Side-chain changes in a nanobody against a Streptomyces oxidoreductase

The target is a PPOX class F420-dependent oxidoreductase from Streptomyces: MSGLPRELRELIASGPMVHLSTINPDGSPQVTVIWIGLDGDDLVSGHMLRHVKLRNIERDPRVVLSFDAPRVPGVFLNEYAVLRARAEVQPSDDVWDLLNRLAKVYMSQDAEFPAPKGPGYLVRYSVERIGGVGPWASTPR

The starting binder is a nanobody of 114 residues: QVQLVETGGGLVQPGGSLRLSCTASGFDLDAVLVTWYRQAPGKQRELVAVILESVDYINYTDSVRGRFTISRDNTKNMVYLQMNSLKPEDTAVYYCNVYKNNSWGQGTQVTVSS

Computed backbone of the complex, before any changes:
């Protein structure tokens, strides 16, 4: 249960466009774009409202996260990550602080998160498999 | 550069409804803060509604709360403003914009008149 590989943590910290897949009540997939961050070694996201994706996770915690590394001109196969994980939704009085930190990555270094301070929801991800193309998919074996 | 286009305005009676649309070419609205503004003649542009889909954040100015709904169509690169129970004081040119974009579109005129 050690932390994520260094190169993956660096990609996460860079503010990638993350597609989160969750499971609807009828078993069909829902895919949404989220901000992603780290809380220590833990992969997290923050949300102000309890919308469909959070209700999906509370019912079925199986999720997939997918995101690209920056495109490198002239490289045929761009790098990307696919994380199979289990997610847990937690009501949080501190989610605003996470979102304000992420706003400096996803919006701008001088940004302040535009919502009033207040409670929300933290989602914590336990990563089970790391796939895709890149140094995070190459194991030292 | 970002090019934003507002559509859907018109003339409507008090109590009526309109749906405004905001679209961008060459830019994805899912991951950015999108804001609707309005400007009545002789007044400053004022915030109406905001959406930041990636963190499930939506908010409204008090004068429209409960009457207007901002939403995103996840199959299109569009943001909508559904305006219900329209009042004469909602008459304005409506604009959408995104965080850090300093260019404004032409807007779309909404006129509420008996």
């Amino acid at each position: 249960m050690s932390g994520l590989p260094r190169e993956l943590r660096e990609l996460i910290a860079s503010g990638p466009m993350v597609h989160l897949s969750t499971i609807n009540p009828d078993g069909s997939p829902q895919v949404t774009v989220i901000w992603i961050g780290l809380d220590g070694d833990d992969l997290v996201s923050g949300h102000m409202l309890r919308h469909v994706k959070l209700r999906n996770i509370e019912r079925d915690p199986r999720v997939v996260l997918s995101f690209d590394a920056p495109r490198v001109p002239g490289v045929f196969l761009n790098e990307y990550a696919v994380l199979r994980a289990r997610a847990e939704v937690q009501p949080s009085d501190d989610v605003w602080d996470l979102l304000n930190r992420l706003a400096k990555v996803y919006m701008s270094q001088d940004a302040e998160f535009p919502a009033p301070k207040g409670p929300g929801y933290l989602v914590r991800y336990s990563v089970e498999r790391i796939g895709g193309v890149g140094p995070w998919a190459s194991t030292p074996r | 550069q970002v090019q934003l286009v507002e559509t859907g305005g018109g003339l409507v009676q008090p109590g009526g409804s309109l749906r405004l649309s905001c679209t961008a070419s060459g830019f994805d609205l899912d991951a950015v803060l999108v804001t609707w503004y309005r400007q009545a003649p002789g007044k400053q542009r004022e915030l109406v509604a905001v959406i930041l889909e990636s963190v499930d954040y939506i908010n409204y100015t008090d004068s429209v709360r409960g009457r207007f709904t901002i939403s995103r169509d996840n199959t299109k690169n569009m943001v909508y403003l559904q305006m219900n129970s329209l009042k004469p004081e909602d008459t304005a040119v409506y604009y959408c914009n995104v965080y850090k974009n300093n260019s404004w579109g032409q807007g779309t005129q909404v006129t509420v008149s008996s």

Residues are numbered sequentially along each chain, without an antibody numbering scheme. All structures and outcomes here are computed predictions, not laboratory measurements.

The site combines hydrophobic surface, around target Trp35, Met48 and Pro114, with a polar cluster of His47, His51 and Lys53. The binder's CDR2 loop spans both, its Val55 and Asp56 forming backbone hydrogen bonds with target Met48 and Leu49. CDR1 reaches target Met17 and Val33, while CDR3 meets target Met107, Ser108 and Asp110. Each mutant is made from, and compared with, the best design so far, called the baseline.

Tyr99His, in CDR3, is disfavored by the calculation. The binder's tyrosine rests against target Met107 and hydrogen bonds to target Ser108. Histidine keeps the methionine contact but loses the bond, probably because its shorter side chain cannot place a polar atom where the hydroxyl sits. The starting design remains the baseline.

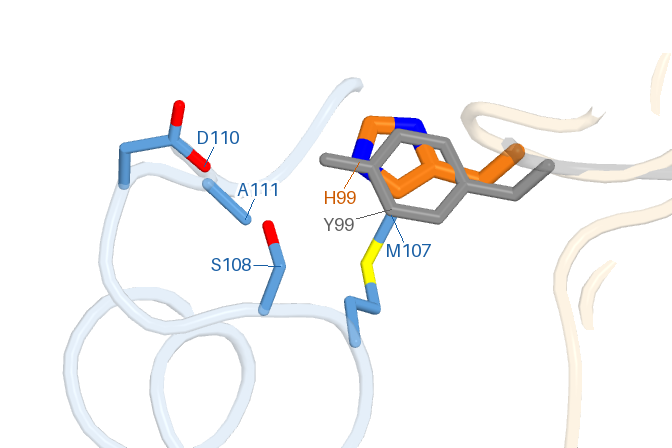
Tyr99His is shown with the old side chain in gray, the new one in orange, and target Met107, Ser108, Asp110 and Ala111 in blue. Dashes in these pictures mark polar contacts in a single prediction; the text follows the consensus of the predictions, so the two can differ.

The calculation strongly disfavors Asp56Glu + Tyr57Phe, in CDR2. Binder Asp56 hydrogen bonds to target His47 and His51 and forms a salt bridge with Lys53, while binder Tyr57 lies against target Met48, Pro114 and Ala115. The mutant cannot be placed reliably on the target. Both changes look conservative, but an extra methylene could misalign the carboxylate, or the missing hydroxyl could matter.

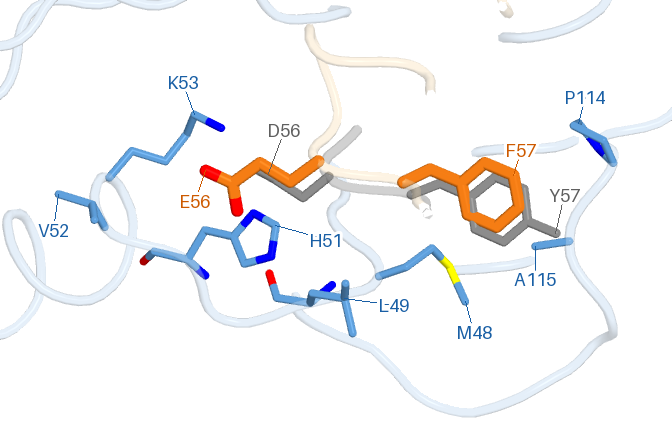
Asp56Glu + Tyr57Phe is overlaid on the baseline pose near target Met48, His51, Lys53 and Pro114.

Glu53Ile + Asp56Ile is heavily disfavored as well. Binder Glu53 only grazes target Val33 and Lys53, whereas Asp56 is central to the polar contacts. The changes remove two negative charges near a lysine, and isoleucine has no side-chain group for hydrogen bonding. That is a plausible cost, although no dependable model of the complex emerges to show it.

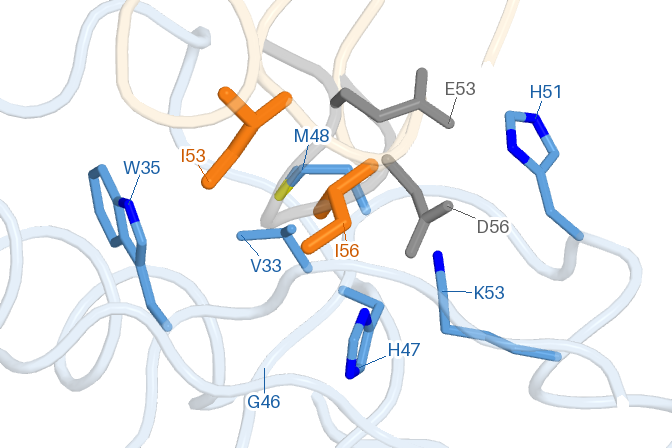
Glu53Ile + Asp56Ile is laid onto the baseline pose beside target Val33, His47, His51 and Lys53.

Asp56Gly, made alone, is disfavored by a wide margin and leaves the binding mode uncertain. This mutant isolates the importance of the aspartate. Glycine could in principle keep the backbone bond to target Leu49, but it offers nothing to the histidines or the lysine, and it may also loosen the loop.

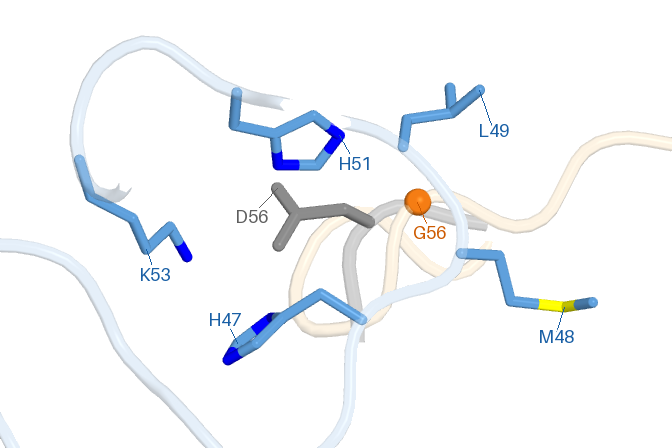
Asp56Gly is shown among target His47, Met48, Leu49, His51 and Lys53.

For Val32Ala, in CDR1, the calculation is strongly unfavorable. Binder Val32 has no consistent contact with the target, and the mutant has no well-defined placement. The contacts do not explain this result.

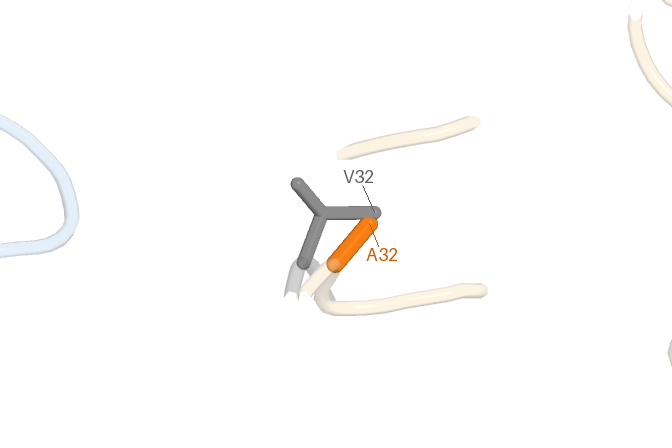
Val32Ala is overlaid on the baseline pose, with no target residue close enough to draw.

Val55Thr + Tyr99Thr is disfavored by the calculation. Binder Val55 sits among target Trp35, Leu99 and Phe113, where threonine would bring a similar shape but put a hydroxyl in hydrophobic surroundings. At binder position 99, threonine is probably too short to replace the tyrosine against target Met107 and Ser108. The new contacts are uncertain, and either change could be responsible.

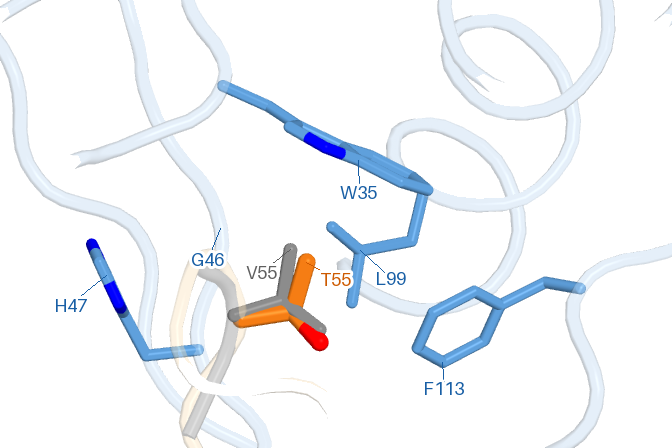
Val55Thr is shown with target Trp35, His47, Leu99 and Phe113.

Ser54Leu + Tyr57Thr comes out strongly disfavored, with no trustworthy pose. The binder's small Ser54 fits against target Ile34 and Trp35, where leucine may be too bulky. Threonine, meanwhile, gives up the broad ring that covers target Met48, Pro114 and Ala115. Crowding at one position cannot be separated from lost packing at the other.

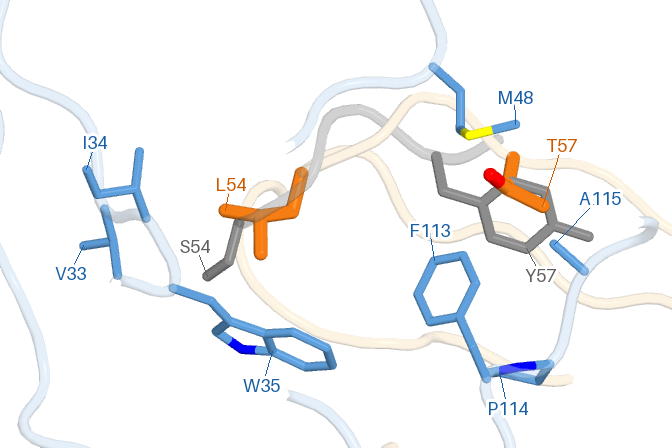
Ser54Leu + Tyr57Thr appears beside target Ile34, Trp35, Met48 and Pro114.

The calculation also heavily disfavors Leu52Gln + Tyr99Trp. Binder Leu52 leans on target Trp35, a surface that should suit leucine better than polar glutamine. Tryptophan keeps binder position 99 aromatic, but it is larger and lacks the hydroxyl for bonding to target Ser108. These remain inferences, since the mutant's position on the target is unresolved.

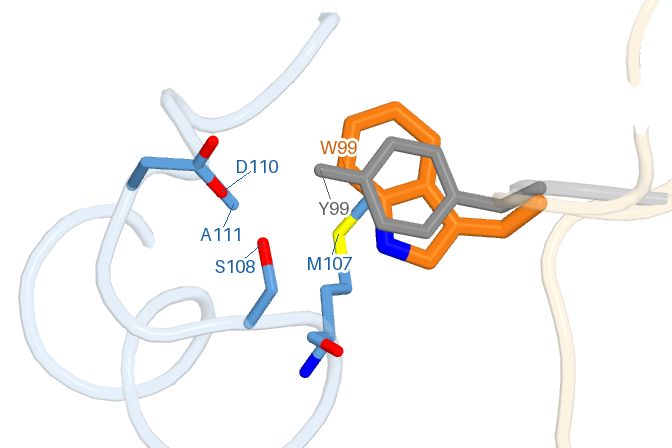
Tyr99Trp is superimposed on the baseline pose near target Met107, Ser108 and Asp110.

Ala31Val + Val32Asp is sharply disfavored and gives no reliable complex. Binder Ala31 just brushes target Met17, Val33 and Trp35, and Val32 has no steady partner, so there is little direct contact to lose. Added bulk or charge might disturb CDR1 itself, but the contacts leave the cause open.

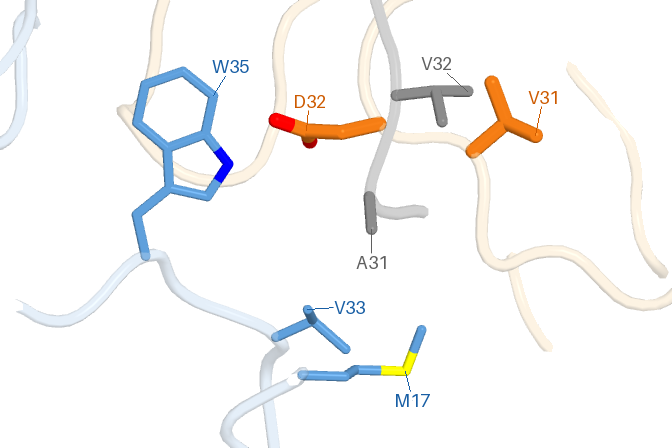
Ala31Val + Val32Asp is placed on the baseline pose with target Met17, Val33 and Trp35.

Tyr57Pro is strongly disfavored by the calculation, which finds no convincing way to seat the mutant. Proline removes the aromatic surface that meets target Met48, Pro114 and Ala115. It also restricts the backbone immediately after binder Val55 and Asp56, which may strain their main-chain hydrogen bonds to the target.

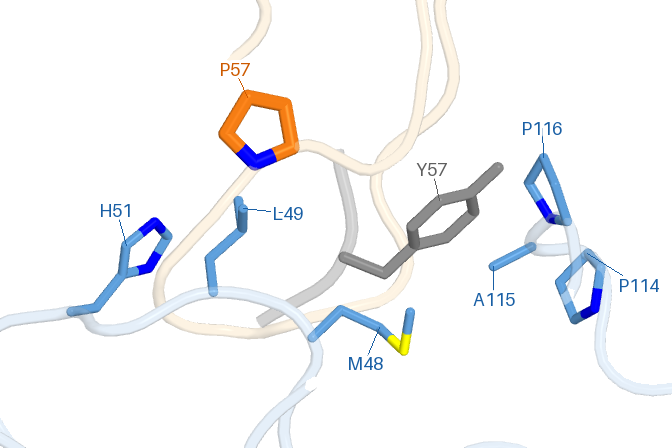
Tyr57Pro is overlaid on the baseline pose near target Met48, Pro114, Ala115 and Pro116.

Ser54Tyr + Lys100Gln is disfavored by a large margin. Tyrosine would need much more room than serine beside target Ile34 and Trp35. In CDR3, binder Lys100 touches target Ser108 and forms a salt bridge with Asp110, a pairing that neutral glutamine cannot reproduce. Both changes may contribute, and the resulting geometry is uncertain.

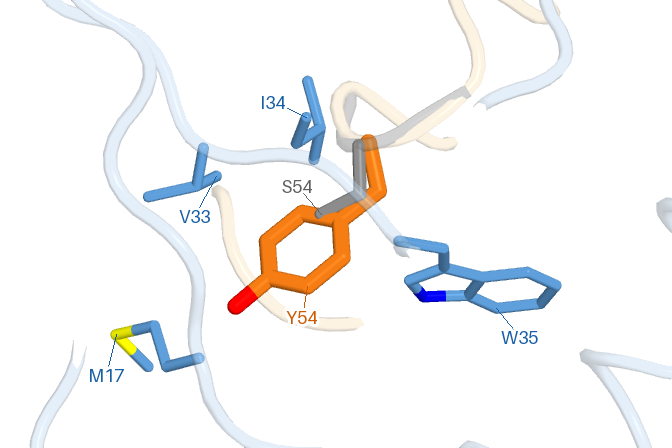
Ser54Tyr is shown with target Met17, Val33, Ile34 and Trp35.

With Leu52Phe + Asn59Trp, the result is again strongly unfavorable. Phenylalanine preserves the hydrophobic character of binder Leu52, but its rigid ring may fit poorly against target Trp35. Binder Asn59 makes no lasting target contact, and without a credible pose the effect of tryptophan there is unknown. The baseline is still the starting design.

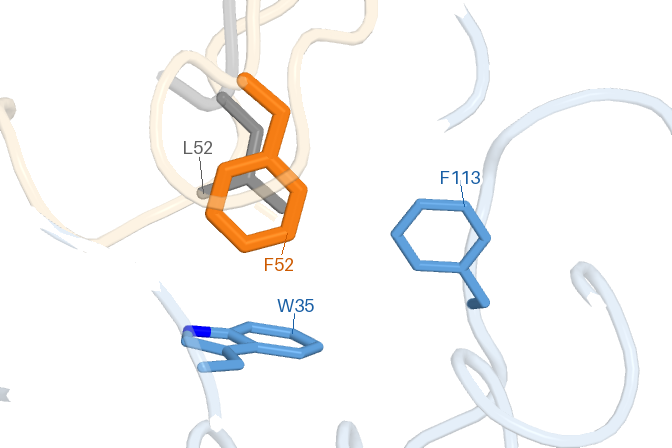
Leu52Phe is shown next to target Trp35 and Phe113.

Asp28Asn + Asp30Glu, in CDR1, is favored by the calculation. Binder Glu30 keeps the aspartate's contact with target Val33 and adds a hydrogen bond to that residue's backbone, plausibly through its longer reach. Binder Asn28 only skims target Met17, on which Asp28 rests, and binder Leu33 loses its contact with target Met107. The new bond may outweigh those losses, but neither change is tested alone. Both enter the baseline.

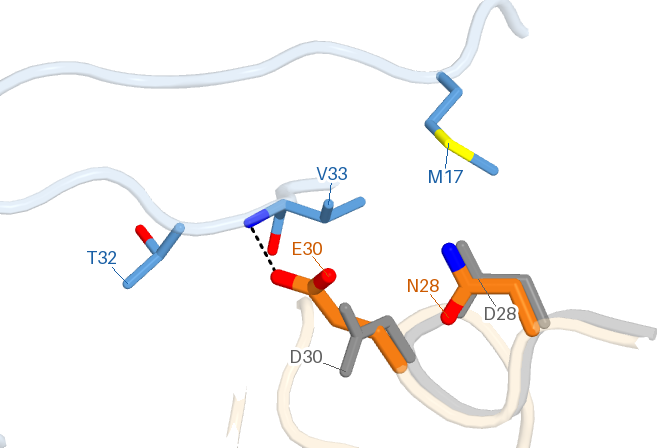
Asp28Asn + Asp30Glu is shown with target Met17, Thr32 and Val33.

Against this baseline, Val55Met + Tyr99Phe is strongly disfavored. Methionine may be too long for the space that valine occupies among target Trp35, Leu99 and Phe113. Phenylalanine retains a ring for target Met107 but has no hydroxyl to offer Ser108. The mutant cannot be positioned with confidence, and neither change is kept.

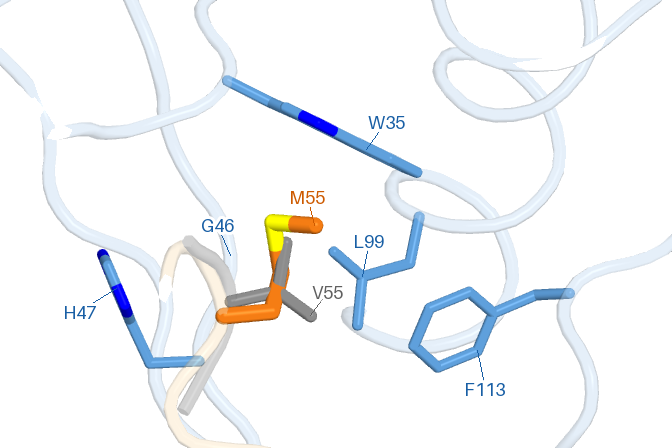
Val55Met is shown among target Trp35, His47, Leu99 and Phe113.

The calculation heavily disfavors Asp56His + Tyr57Asn and settles on no clear pose. Histidine removes the negative charge that pairs with target Lys53. Asparagine is a small, polar substitute for a ring that, in this baseline, covers target Met48 and Pro114 through Pro116. The result agrees with the earlier changes at both positions.

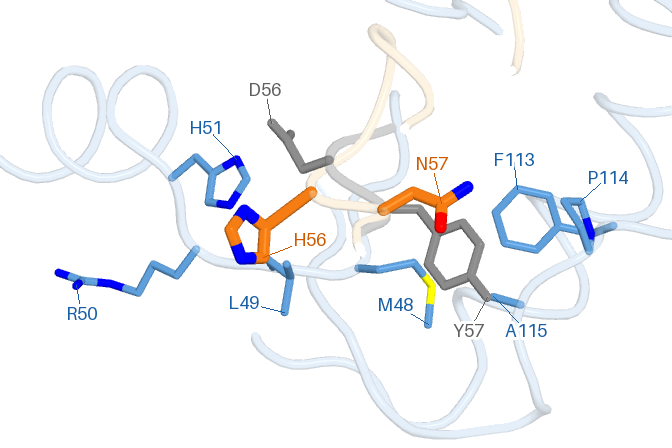
Asp56His + Tyr57Asn is laid onto the baseline pose near target Met48, Leu49, His51 and Pro114.

Val32Ala, now made alongside binder Asn28 and Glu30, is favored by the calculation and joins the baseline. Neither valine nor alanine holds a steady target contact, and the bond from binder Glu30 to the backbone of target Val33 disappears, so contacts do not account for the gain. The same change is strongly disfavored in the starting design. Its altered neighbors may change how CDR1 accommodates alanine, a reminder that an outcome belongs to the sequence in which it is tested.

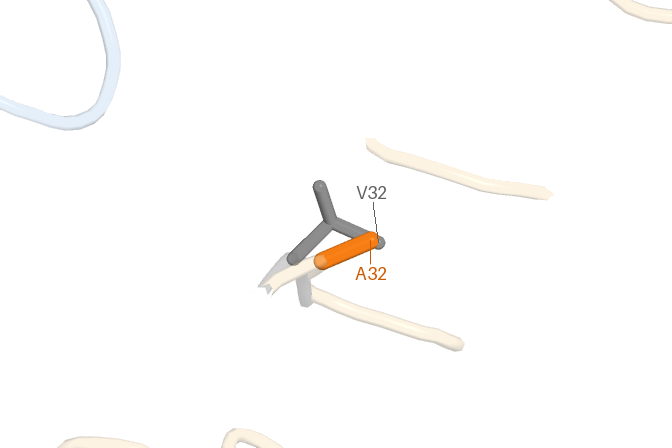
Val32Ala is shown in close-up, with no target residue near enough to include.

The calculation favors Ser54Pro + Ile58Tyr, and both changes are kept. Binder Pro54 retains the serine's contacts with target Ile34 and Trp35 and adds Val33. Unlike leucine or tyrosine at that position, proline supplies hydrophobic surface close to the backbone, and it may steady the loop. Binder Tyr58 packs against target Leu49, where isoleucine makes only glancing contact with Leu49 and His51. Binder Asp56 loses its hydrogen bond to target His51. Better packing may compensate, though the share of each change is unknown.

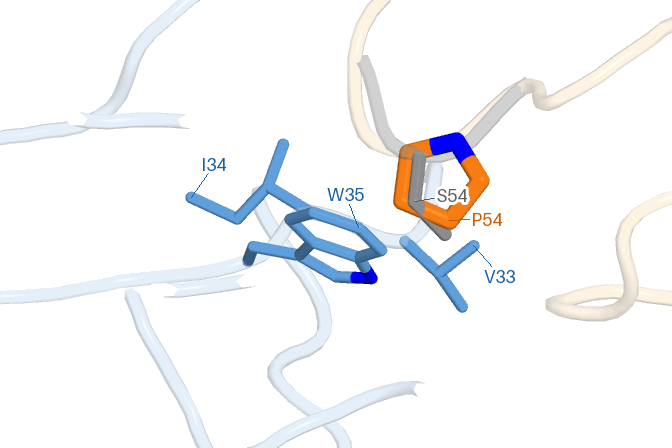
Ser54Pro is shown against target Val33, Ile34 and Trp35.

The best design overall carries Asp28Asn + Asp30Glu + Val32Ala + Ser54Pro + Ile58Tyr. It is strongly favored over the start, and its interface is predicted with confidence.

Its sequence is: QVQLVETGGGLVQPGGSLRLSCTASGFNLEAALVTWYRQAPGKQRELVAVILEPVDYYNYTDSVRGRFTISRDNTKNMVYLQMNSLKPEDTAVYYCNVYKNNSWGQGTQVTVSS

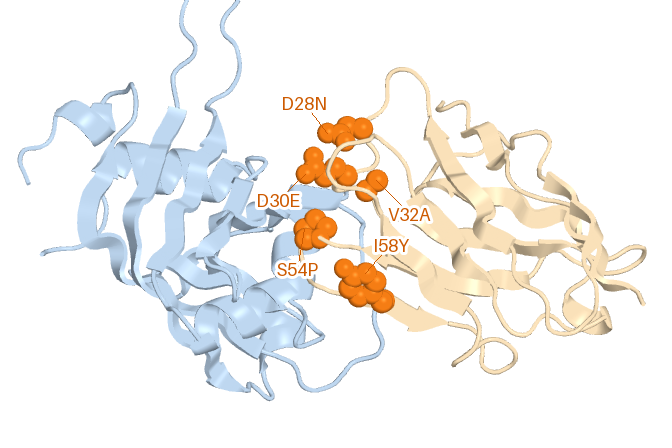
The final complex shows the target in pale blue and the binder in pale orange, with side chains that differ from the start as orange spheres.

For this target, the predictions favor an interface carried by CDR2, with binder Val55 and Asp56 bonded to the backbone of target Met48 and Leu49. Binder position 56 calls for a short acidic side chain facing target His47 and Lys53, and position 57 for tyrosine across target Met48 and Pro114 through Pro116. Single changes support the importance of both. Paired changes suggest keeping binder Leu52 and Val55 against target Trp35, with compact proline at position 54 and tyrosine at 58 beside target Leu49.

In CDR3, the predictions favor Tyr99, with its ring on target Met107 and its hydrogen bond to Ser108, and less certainly a positive Lys100 opposite target Asp110. In CDR1, binder Glu30 and Leu33 supply packing, the latter again touching target Met107 in the final model, and binder Ala32 is favored only with Asn28 and Glu30 present. The changes to avoid are those found in disfavored mutants: replacing binder Asp56, Tyr57 or Tyr99, putting a long or bulky side chain at position 54, and making position 52 or 55 larger or more polar.